The target was a helix-turn-helix domain-containing protein from Haloarchaeobius, possibly represented here by a single domain. Its site lay mostly on helices, with some strand and loop residues, and mixed charged with aromatic side chains.

Target sequence: MSNEWDAETLFDVFERADARRILALTSVEELSAQALADRCNTSEATIYRRLDVLQDHDLVVEHDRVDEDGNHFKTYATNLDEVCFQLRDGGFTIDVTYRRDLVDEGL

The starting binder was a 119-residue nanobody (VHH), numbered sequentially along its chain: QVQLVESGGGLVQAGGTLKLSCAASGSLSSLNVLAWYRQAPGKQRELVASIDDDDDTEYADSVKGRFTISKDNAENTLYLRMNSLKPEDTAVYYCKAIRIRGGNKDSYWGQGTQVTVSS

Modelled complex:
């Protein structure tokens, strides 16, 4: 898995304040899209737009949960650990470090 | 299950216009978010534009003012009108749909259509 990102991708993903807020909120607890919409004072459709992009870049992970009534729903947690922006060899490089849960991702 | 089929791609000179279409096998009104993505050779796939079921639109900064996303629920078709095309817009363009059901989301992708902008 490559951790190197191009700069245009980084800026496109991180330019939106609610995308950054989602990452921050889900870094300390698992949250549903509904809970994120409430916390961000926005619609669920907007939250799913942000989550879709974040998931496409492996920045959030999705978990299946079941509520007290037996209803299935999804929660989200950040997979982003660190973004390093470096000037090396006459160019900028961006390295993204991912969190890993205790279960190997290949299983 | 929703099938998405893109069309309208092709070769165009810089400064030109193209209109992409994405035909859905089901009703567009049942889909909560519709989007266009693109992927240029050697680059990561990027969001170009999206529209939700309240007709709220969003665009990548690189295409704002040049591209317009729209949908026609009667025709079950999503559109991307691309004006003032640049060689940097050369990519495979993908249609994507998101359906939200009871706290779950399902994503559907089209197969892609090639857009090539010559200088």
């Amino acid at each position: 898995m490559s951790n190197e990102w191009d700069a245009e991708t980084l800026f496109d993903v991180f330019e939106r304040a609610d995308a950054r807020r989602i990452l921050a909120l889900t870094s300390v607890e698992e949250l549903s899209a509904q809970a994120l919409a409430d916390r961000c004072n926005t619609s669920e459709a907007t939250i799913y737009r942000r989550l879709d992009v974040l998931q496409d870049h492996d920045l959030v992970v999705e978990h299946d949960r079941v509520d007290e009534d037996g209803n299935h729903f999804k929660t989200y947690a950040t997979n982003l650990d660190e973004v390093c922006f470096q000037l090396r060899d006459g160019g900028f490089t961006i390295d993204v470090t991912y969190r890993r849960d205790l279960v190997d991702e290949g299983l | 299950q929703v099938q998405l089929v893109e069309s309208g791609g092709g070769l165009v000179q810089a400064g030109g216009t193209l209109k992409l279409s994405c035909a859905a096998s089901g009703s567009l009104s049942s889909l909560n978010v519709l989007a266009w993505y693109r992927q240029a050779p050697g680059k990561q796939r990027e969001l170009v534009a999206s529209i939700d079921d309240d007709d709220d639109t969003e665009y990548a900064d690189s295409v704002k003012g040049r591209f317009t996303i729209s949908k026609d629920n009667a025709e079950n078709t999503l559109y991307l009108r691309m004006n003032s095309l640049k060689p940097e817009d050369t990519a495979v363009y993908y249609c994507k749909a998101i359906r939200i059901r009871g706290g779950n989301k399902d994503s559907y992708w089209g197969q892609g259509t090639q857009v090539t902008v010559s200088s």

All structures and effects were computed rather than measured, with outcomes drawn from comparisons of predicted interfaces. In the starting model, CDR2 surrounded target Arg49, CDR3 lay against target Tyr48 and Asp52, and the framework added further contacts. Each candidate was built on and compared with the incumbent, the best design up to that point.

The first candidate carried Tyr59→Asp in CDR2, where the tyrosine's backbone had hydrogen-bonded to target Arg16. The predicted hold on the target was neither tighter nor looser, and the starting design stayed. The aspartate only grazed Arg16, so its charge apparently found no partner.

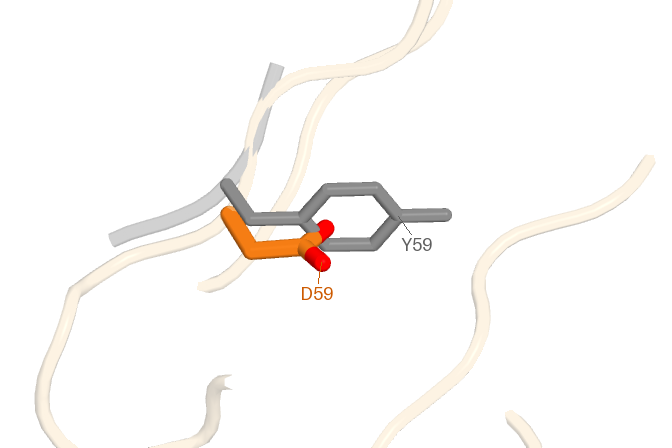
Tyr59→Asp, with the old side chain gray and the new one orange; target residues, blue in these close-ups, are too distant to be drawn here. The close-ups each come from a single predicted structure, whose polar contacts are dashed; the text follows the consensus of the predictions, so the two can differ.

Tyr59→Val put a small, branched hydrophobic residue at the same backbone contact. It was expected to leave binding about as it was and was not kept. Valine also scarcely reached target Arg16, suggesting that neither the ring nor the hydrogen bond contributed much.

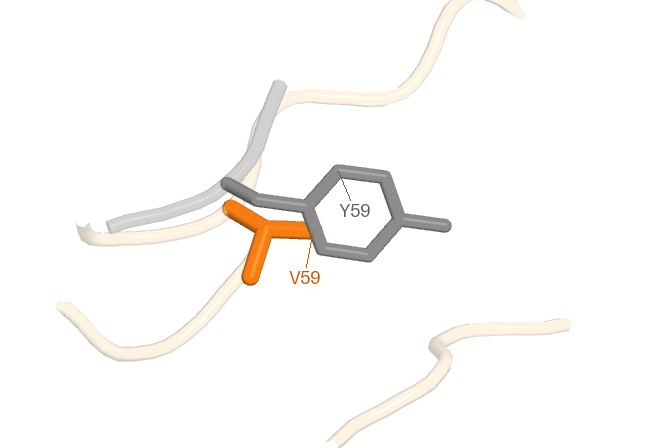
Tyr59→Val, with no target residue near enough to draw.

The next candidate combined Asp56→Trp, Ile100→Trp and Lys105→Glu. Binder Asp56 had held target Arg49 by a salt bridge and a backbone hydrogen bond. Ile100 and Lys105 had packed against target Tyr48, with the lysine also hydrogen-bonding to Gln55. The variant was predicted to lower affinity sharply and was rejected. It could not be placed reliably on the target. A lost salt bridge, added bulk and a reversed charge were all plausible causes, and could not be separated.

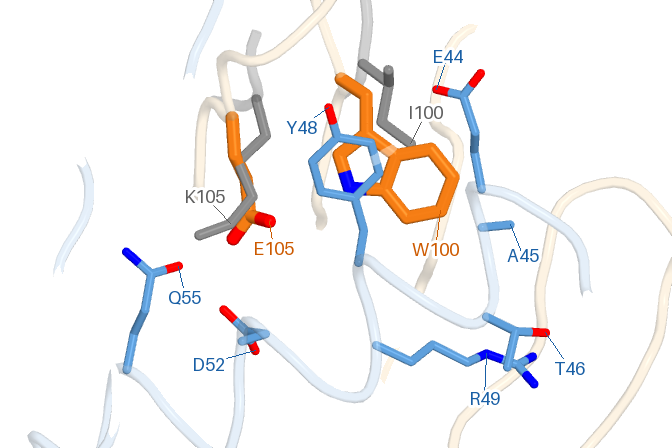
Ile100→Trp and Lys105→Glu, overlaid on the earlier pose, near target Tyr48, Arg49, Asp52 and Gln55.

Tyr59→Glu placed a longer acid at the position whose backbone had bonded to target Arg16. Against the incumbent, predicted binding was equivalent, so nothing was carried forward. Despite its reach, glutamate made only marginal contact with Arg16. This side chain appeared to lie outside the working interface.

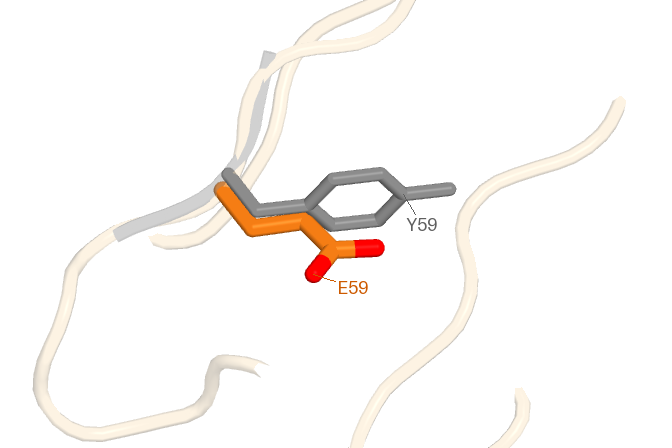
Tyr59→Glu, with no target residue within drawing range.

Ile98→Pro altered a CDR3 residue that had packed against target Asp52. The modelled grip loosened, and the mutation was dropped. No dependable pose emerged. Proline restricts the backbone and lacks an amide hydrogen, so it may have distorted the base of the loop.

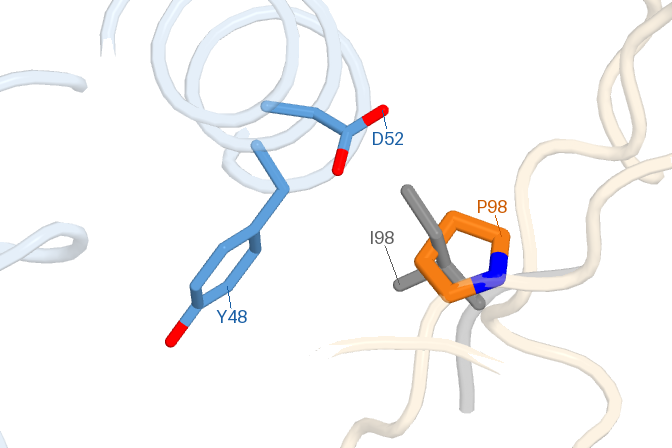
Ile98→Pro, overlaid on the earlier pose, beside target Tyr48 and Asp52.

Ser50→Trp replaced a CDR2 serine that had hydrogen-bonded to target Arg49. It was expected to weaken binding and was discarded. The pose was again uncertain, but an indole ring probably could not fit where a small hydroxyl had met the arginine.

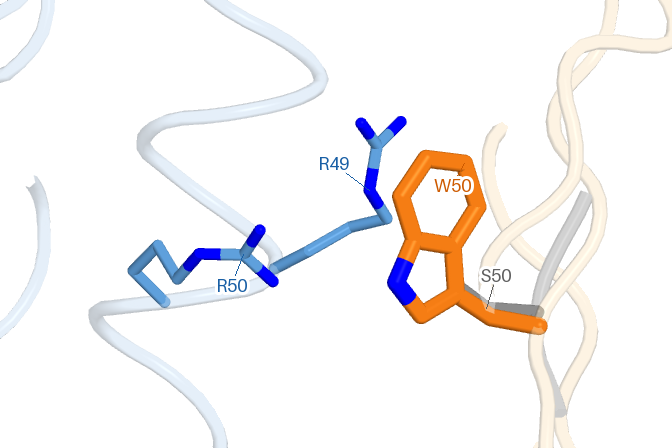
Binder Ser50→Trp beside target Arg49 and Arg50.

Ser107→Lys changed a CDR3 residue that had only brushed target Asp52. The variant was classed as affinity-enhancing in the prediction and became the incumbent. The lysine made just faint contact with target Asp52 and Gln55. Elsewhere, binder Ile100 gained packing against target Glu44, while binder Gly103 lost its backbone hydrogen bond to Tyr48. Attraction to the acidic surface may have helped, although the contacts offered no clear explanation.

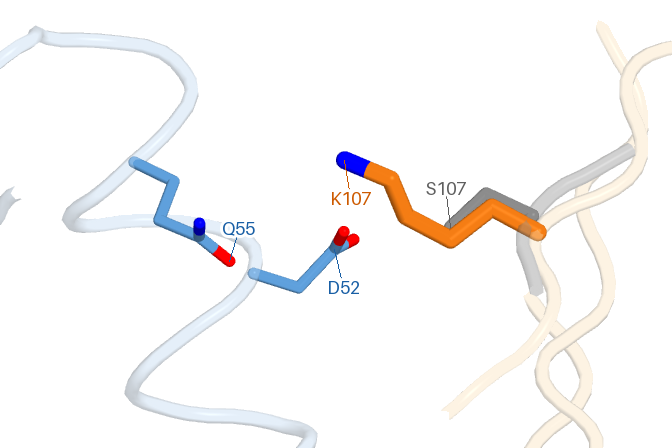
Ser107→Lys near target Asp52 and Gln55.

Lys105→Arg exchanged the CDR3 lysine that had packed on target Tyr48 and hydrogen-bonded to Gln55. Relative to the incumbent, computed binding was better, and the mutation was adopted. Arginine kept those contacts and added salt bridges to target Asp52 and Glu62 and a hydrogen bond to Tyr76. Its broad guanidinium group can serve several acceptors at once, which likely outweighed the hydrogen bonds lost from binder Tyr37 to target Asp52 and from binder Asn104 to the target His72 backbone.

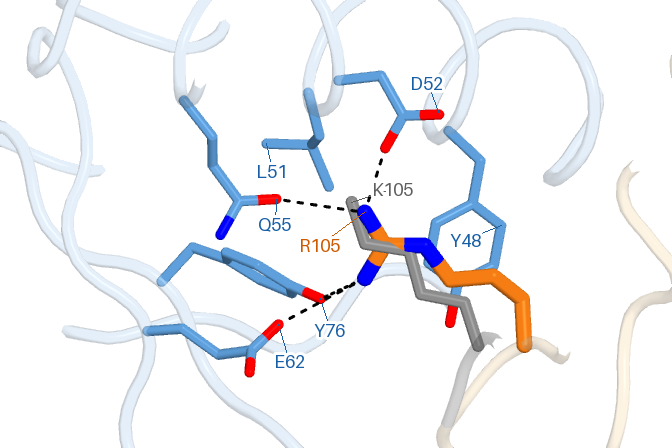
Lys105→Arg among target Tyr48, Asp52, Gln55, Glu62 and Tyr76.

Asp53→Tyr enlarged a CDR2 residue that had made slight contact with target Ala45. The predicted hold became much looser, and the aspartate was retained. No credible pose was found. Because the aspartate had contributed so little contact, crowding by the ring or a disturbed loop seemed the likelier cause.

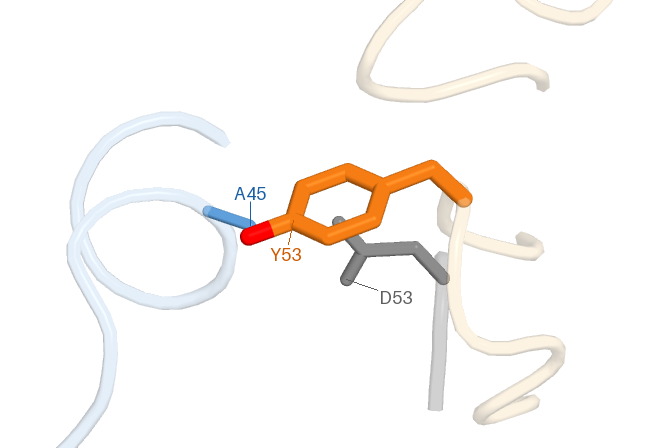
Binder Asp53→Tyr near target Ala45.

Arg105→Leu put a hydrophobic residue where arginine had engaged target Tyr48, Asp52, Gln55, Glu62 and Tyr76. It was expected to weaken binding greatly and was rejected. Leucine still packed on Tyr48 but made none of the polar contacts. Small shifts elsewhere, including a hydrogen bond from binder Lys107 to target Gln55, did not compensate. Packing alone was apparently insufficient in this acidic patch.

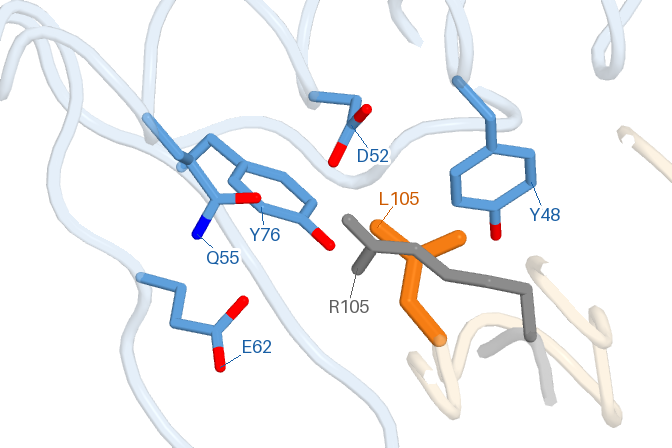
Arg105→Leu among target Tyr48, Asp52, Gln55, Glu62 and Tyr76.

Glu58→Gln neutralized a CDR2 residue that, in the incumbent, formed salt bridges with target Arg16, Arg49 and Arg50 and packed on Arg16 and Arg49. The variant was predicted to be strongly affinity-lowering and was set aside. Glutamine packed on Arg16 and hydrogen-bonded to Arg50, but the salt bridges vanished, as did the backbone hydrogen bond between binder Ser50 and target Arg49. Since the side chains are nearly the same shape, the negative charge was probably what mattered.

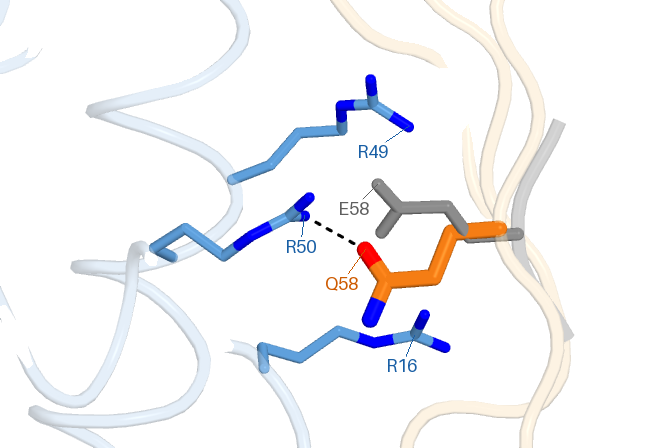
Glu58→Gln facing target Arg16, Arg49 and Arg50.

Ile98→Met, Gly103→Asn and Lys107→Asn were introduced together in CDR3. In the incumbent, Ile98 only skimmed target Asp52, Gly103 shared a backbone hydrogen bond with target Lys74, and Lys107 had come to form a salt bridge with target Asp52. Modelled binding compared favorably, and this candidate became the incumbent.

Met98 packed against target Tyr48, whereas Asn107 made no lasting contact. Asn103 kept the bond to Lys74 and used its own backbone to bond to Tyr48. It also hydrogen-bonded to target Ser32 and Gln34 and to the backbone of Ala33 and Gln34, and packed on Ser32, Gln34 and Phe73. Binder Gly102 gained a backbone bond to Tyr48, and binder Asn104 regained its bond to His72 while losing its packing on Lys74. An amide can both donate and accept hydrogen bonds, which plausibly suited this polar patch, but no single mutation could be credited.

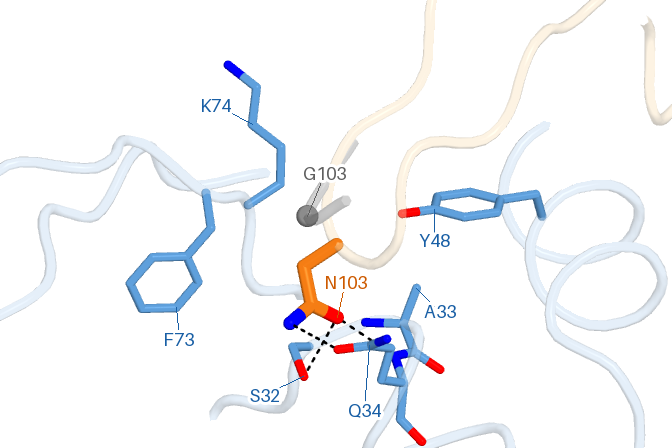
Gly103→Asn among target Ser32, Ala33, Gln34, Tyr48, Phe73 and Lys74.

Another candidate combined Ser50→Arg, Asp56→Ala and Arg105→Tyr. Binder Ser50 and Asp56 had both bonded to target Arg49, and Arg105 had contacted target Tyr48, Asp52, Gln55 and Glu62. The computed hold was far looser, and the incumbent stood. The complex had no reliable pose. Placing a positive charge beside Arg49 while removing salt bridges in both loops probably explained the loss, though each mutation's share was unknown.

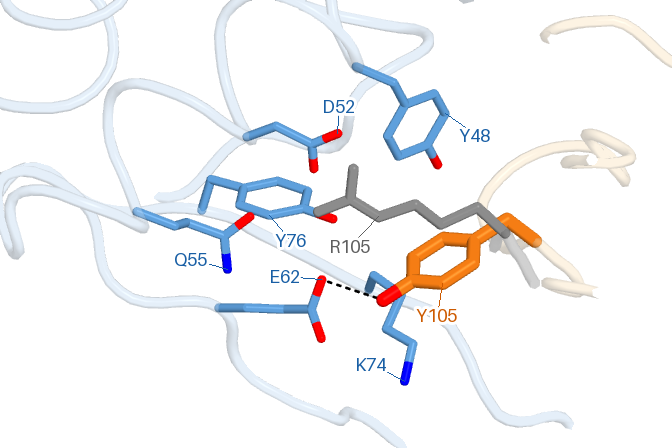
Arg105→Tyr near target Tyr48, Asp52, Gln55, Glu62, Lys74 and Tyr76.

Met98→Ile, Gly102→Asp and Arg105→Tyr changed CDR3 residues that all touched target Tyr48, the methionine and arginine by packing and the glycine through its backbone. The set was expected to weaken binding and was not adopted. Ile98 hardly reached Tyr48, and Asp102 made no persistent contact. Tyr105 packed on target Tyr48, Glu62 and Lys74 and hydrogen-bonded to Glu62, but could not replace the salt bridges. Binder Asn103 also lost contacts with target Ser32 and Ala33. Any of these losses could have contributed.

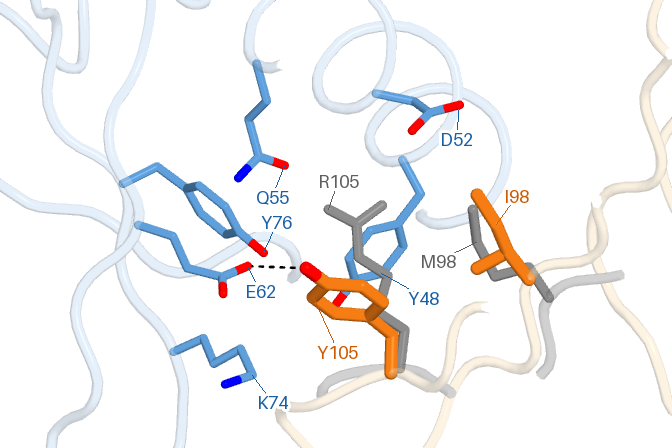
Arg105→Tyr and Met98→Ile near target Tyr48, Asp52, Gln55, Glu62 and Lys74.

Asp53→Ser altered a binder residue that by then had no stable contact with the target. The variant was predicted to preserve affinity, and the incumbent was unchanged. Serine made no stable contact either. The charge thus seemed dispensable, supporting the inference that tyrosine had been too bulky here.

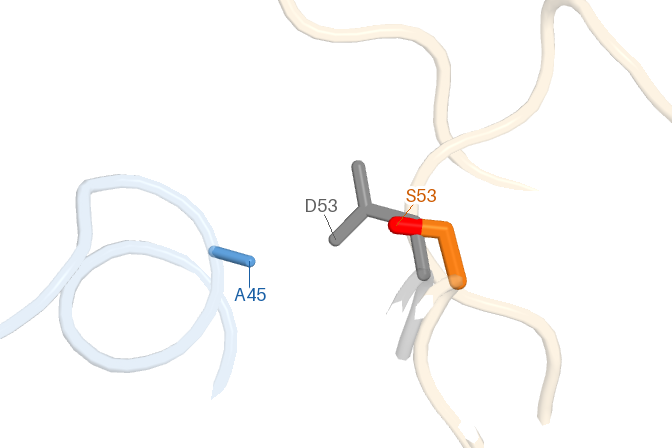
Binder Asp53→Ser near target Ala45.

Asp52→His replaced the binder's CDR2 aspartate that had packed against target Arg49 and formed a salt bridge with it. Predicted binding was far worse than the incumbent's, and the mutation was rejected. Histidine packed on target Ala45 and Arg49 but formed no salt bridge. Binder Ser50 and Asp56 lost their backbone hydrogen bonds to Arg49, and Glu58 lost its packing there. The aspartate therefore appeared to organize the whole cluster around this arginine.

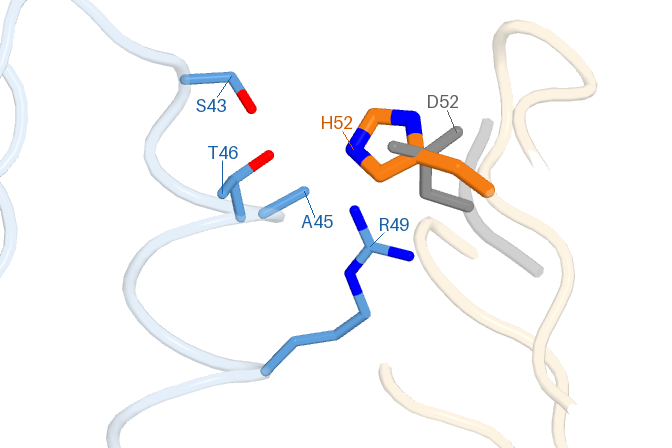
Binder Asp52→His beside target Ser43, Ala45, Thr46 and Arg49.

The best design overall differed from the start by Ile98→Met, Gly103→Asn, Lys105→Arg and Ser107→Asn, all in CDR3. It was predicted to bind far better than the starting nanobody, with a confidently modelled interface.

Final sequence: QVQLVESGGGLVQAGGTLKLSCAASGSLSSLNVLAWYRQAPGKQRELVASIDDDDDTEYADSVKGRFTISKDNAENTLYLRMNSLKPEDTAVYYCKAMRIRGNNRDNYWGQGTQVTVSS

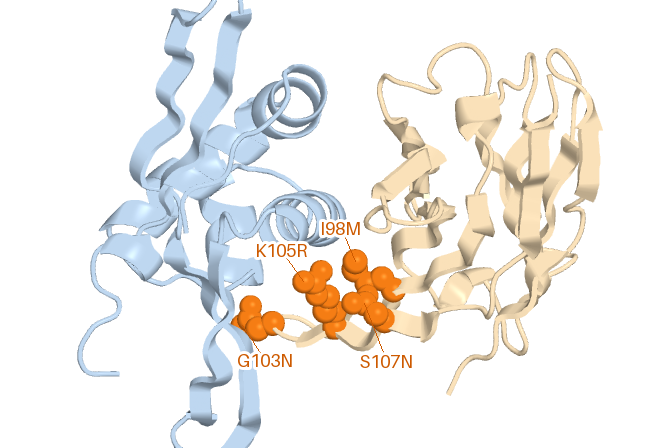
The final complex, with the target pale blue, the binder pale orange and the side chains that differ from the start as orange spheres.

Overall, the predictions favored a binder that met neighboring, oppositely charged patches with complementary loops. Target Arg49, together with Arg16 and Arg50, called for carboxylates in CDR2. Binder Asp52 and Glu58 were each sensitive to replacement on their own, and they were accompanied by Asp56, a small hydroxyl at Ser50 and packing from Val33. Target Asp52 and Glu62 called for positive charge, best supplied by arginine at binder position 105, with Lys96 also pairing with target Asp52.

Target Tyr48 was covered by the hydrophobic Met98 and Ile100 and by backbone hydrogen bonds from binder residues 102 to 104. Asn103 extended the interface to target Ser32, Gln34 and Phe73, although Met98 and Asn103 were favored only as part of a combination. Binder position 59 tolerated every replacement tried, and position 53 accepted a small neutral residue. The predictions argued against large aromatics at binder positions 50 and 53, proline at 98, and loss of charge at 52, 58 or 105.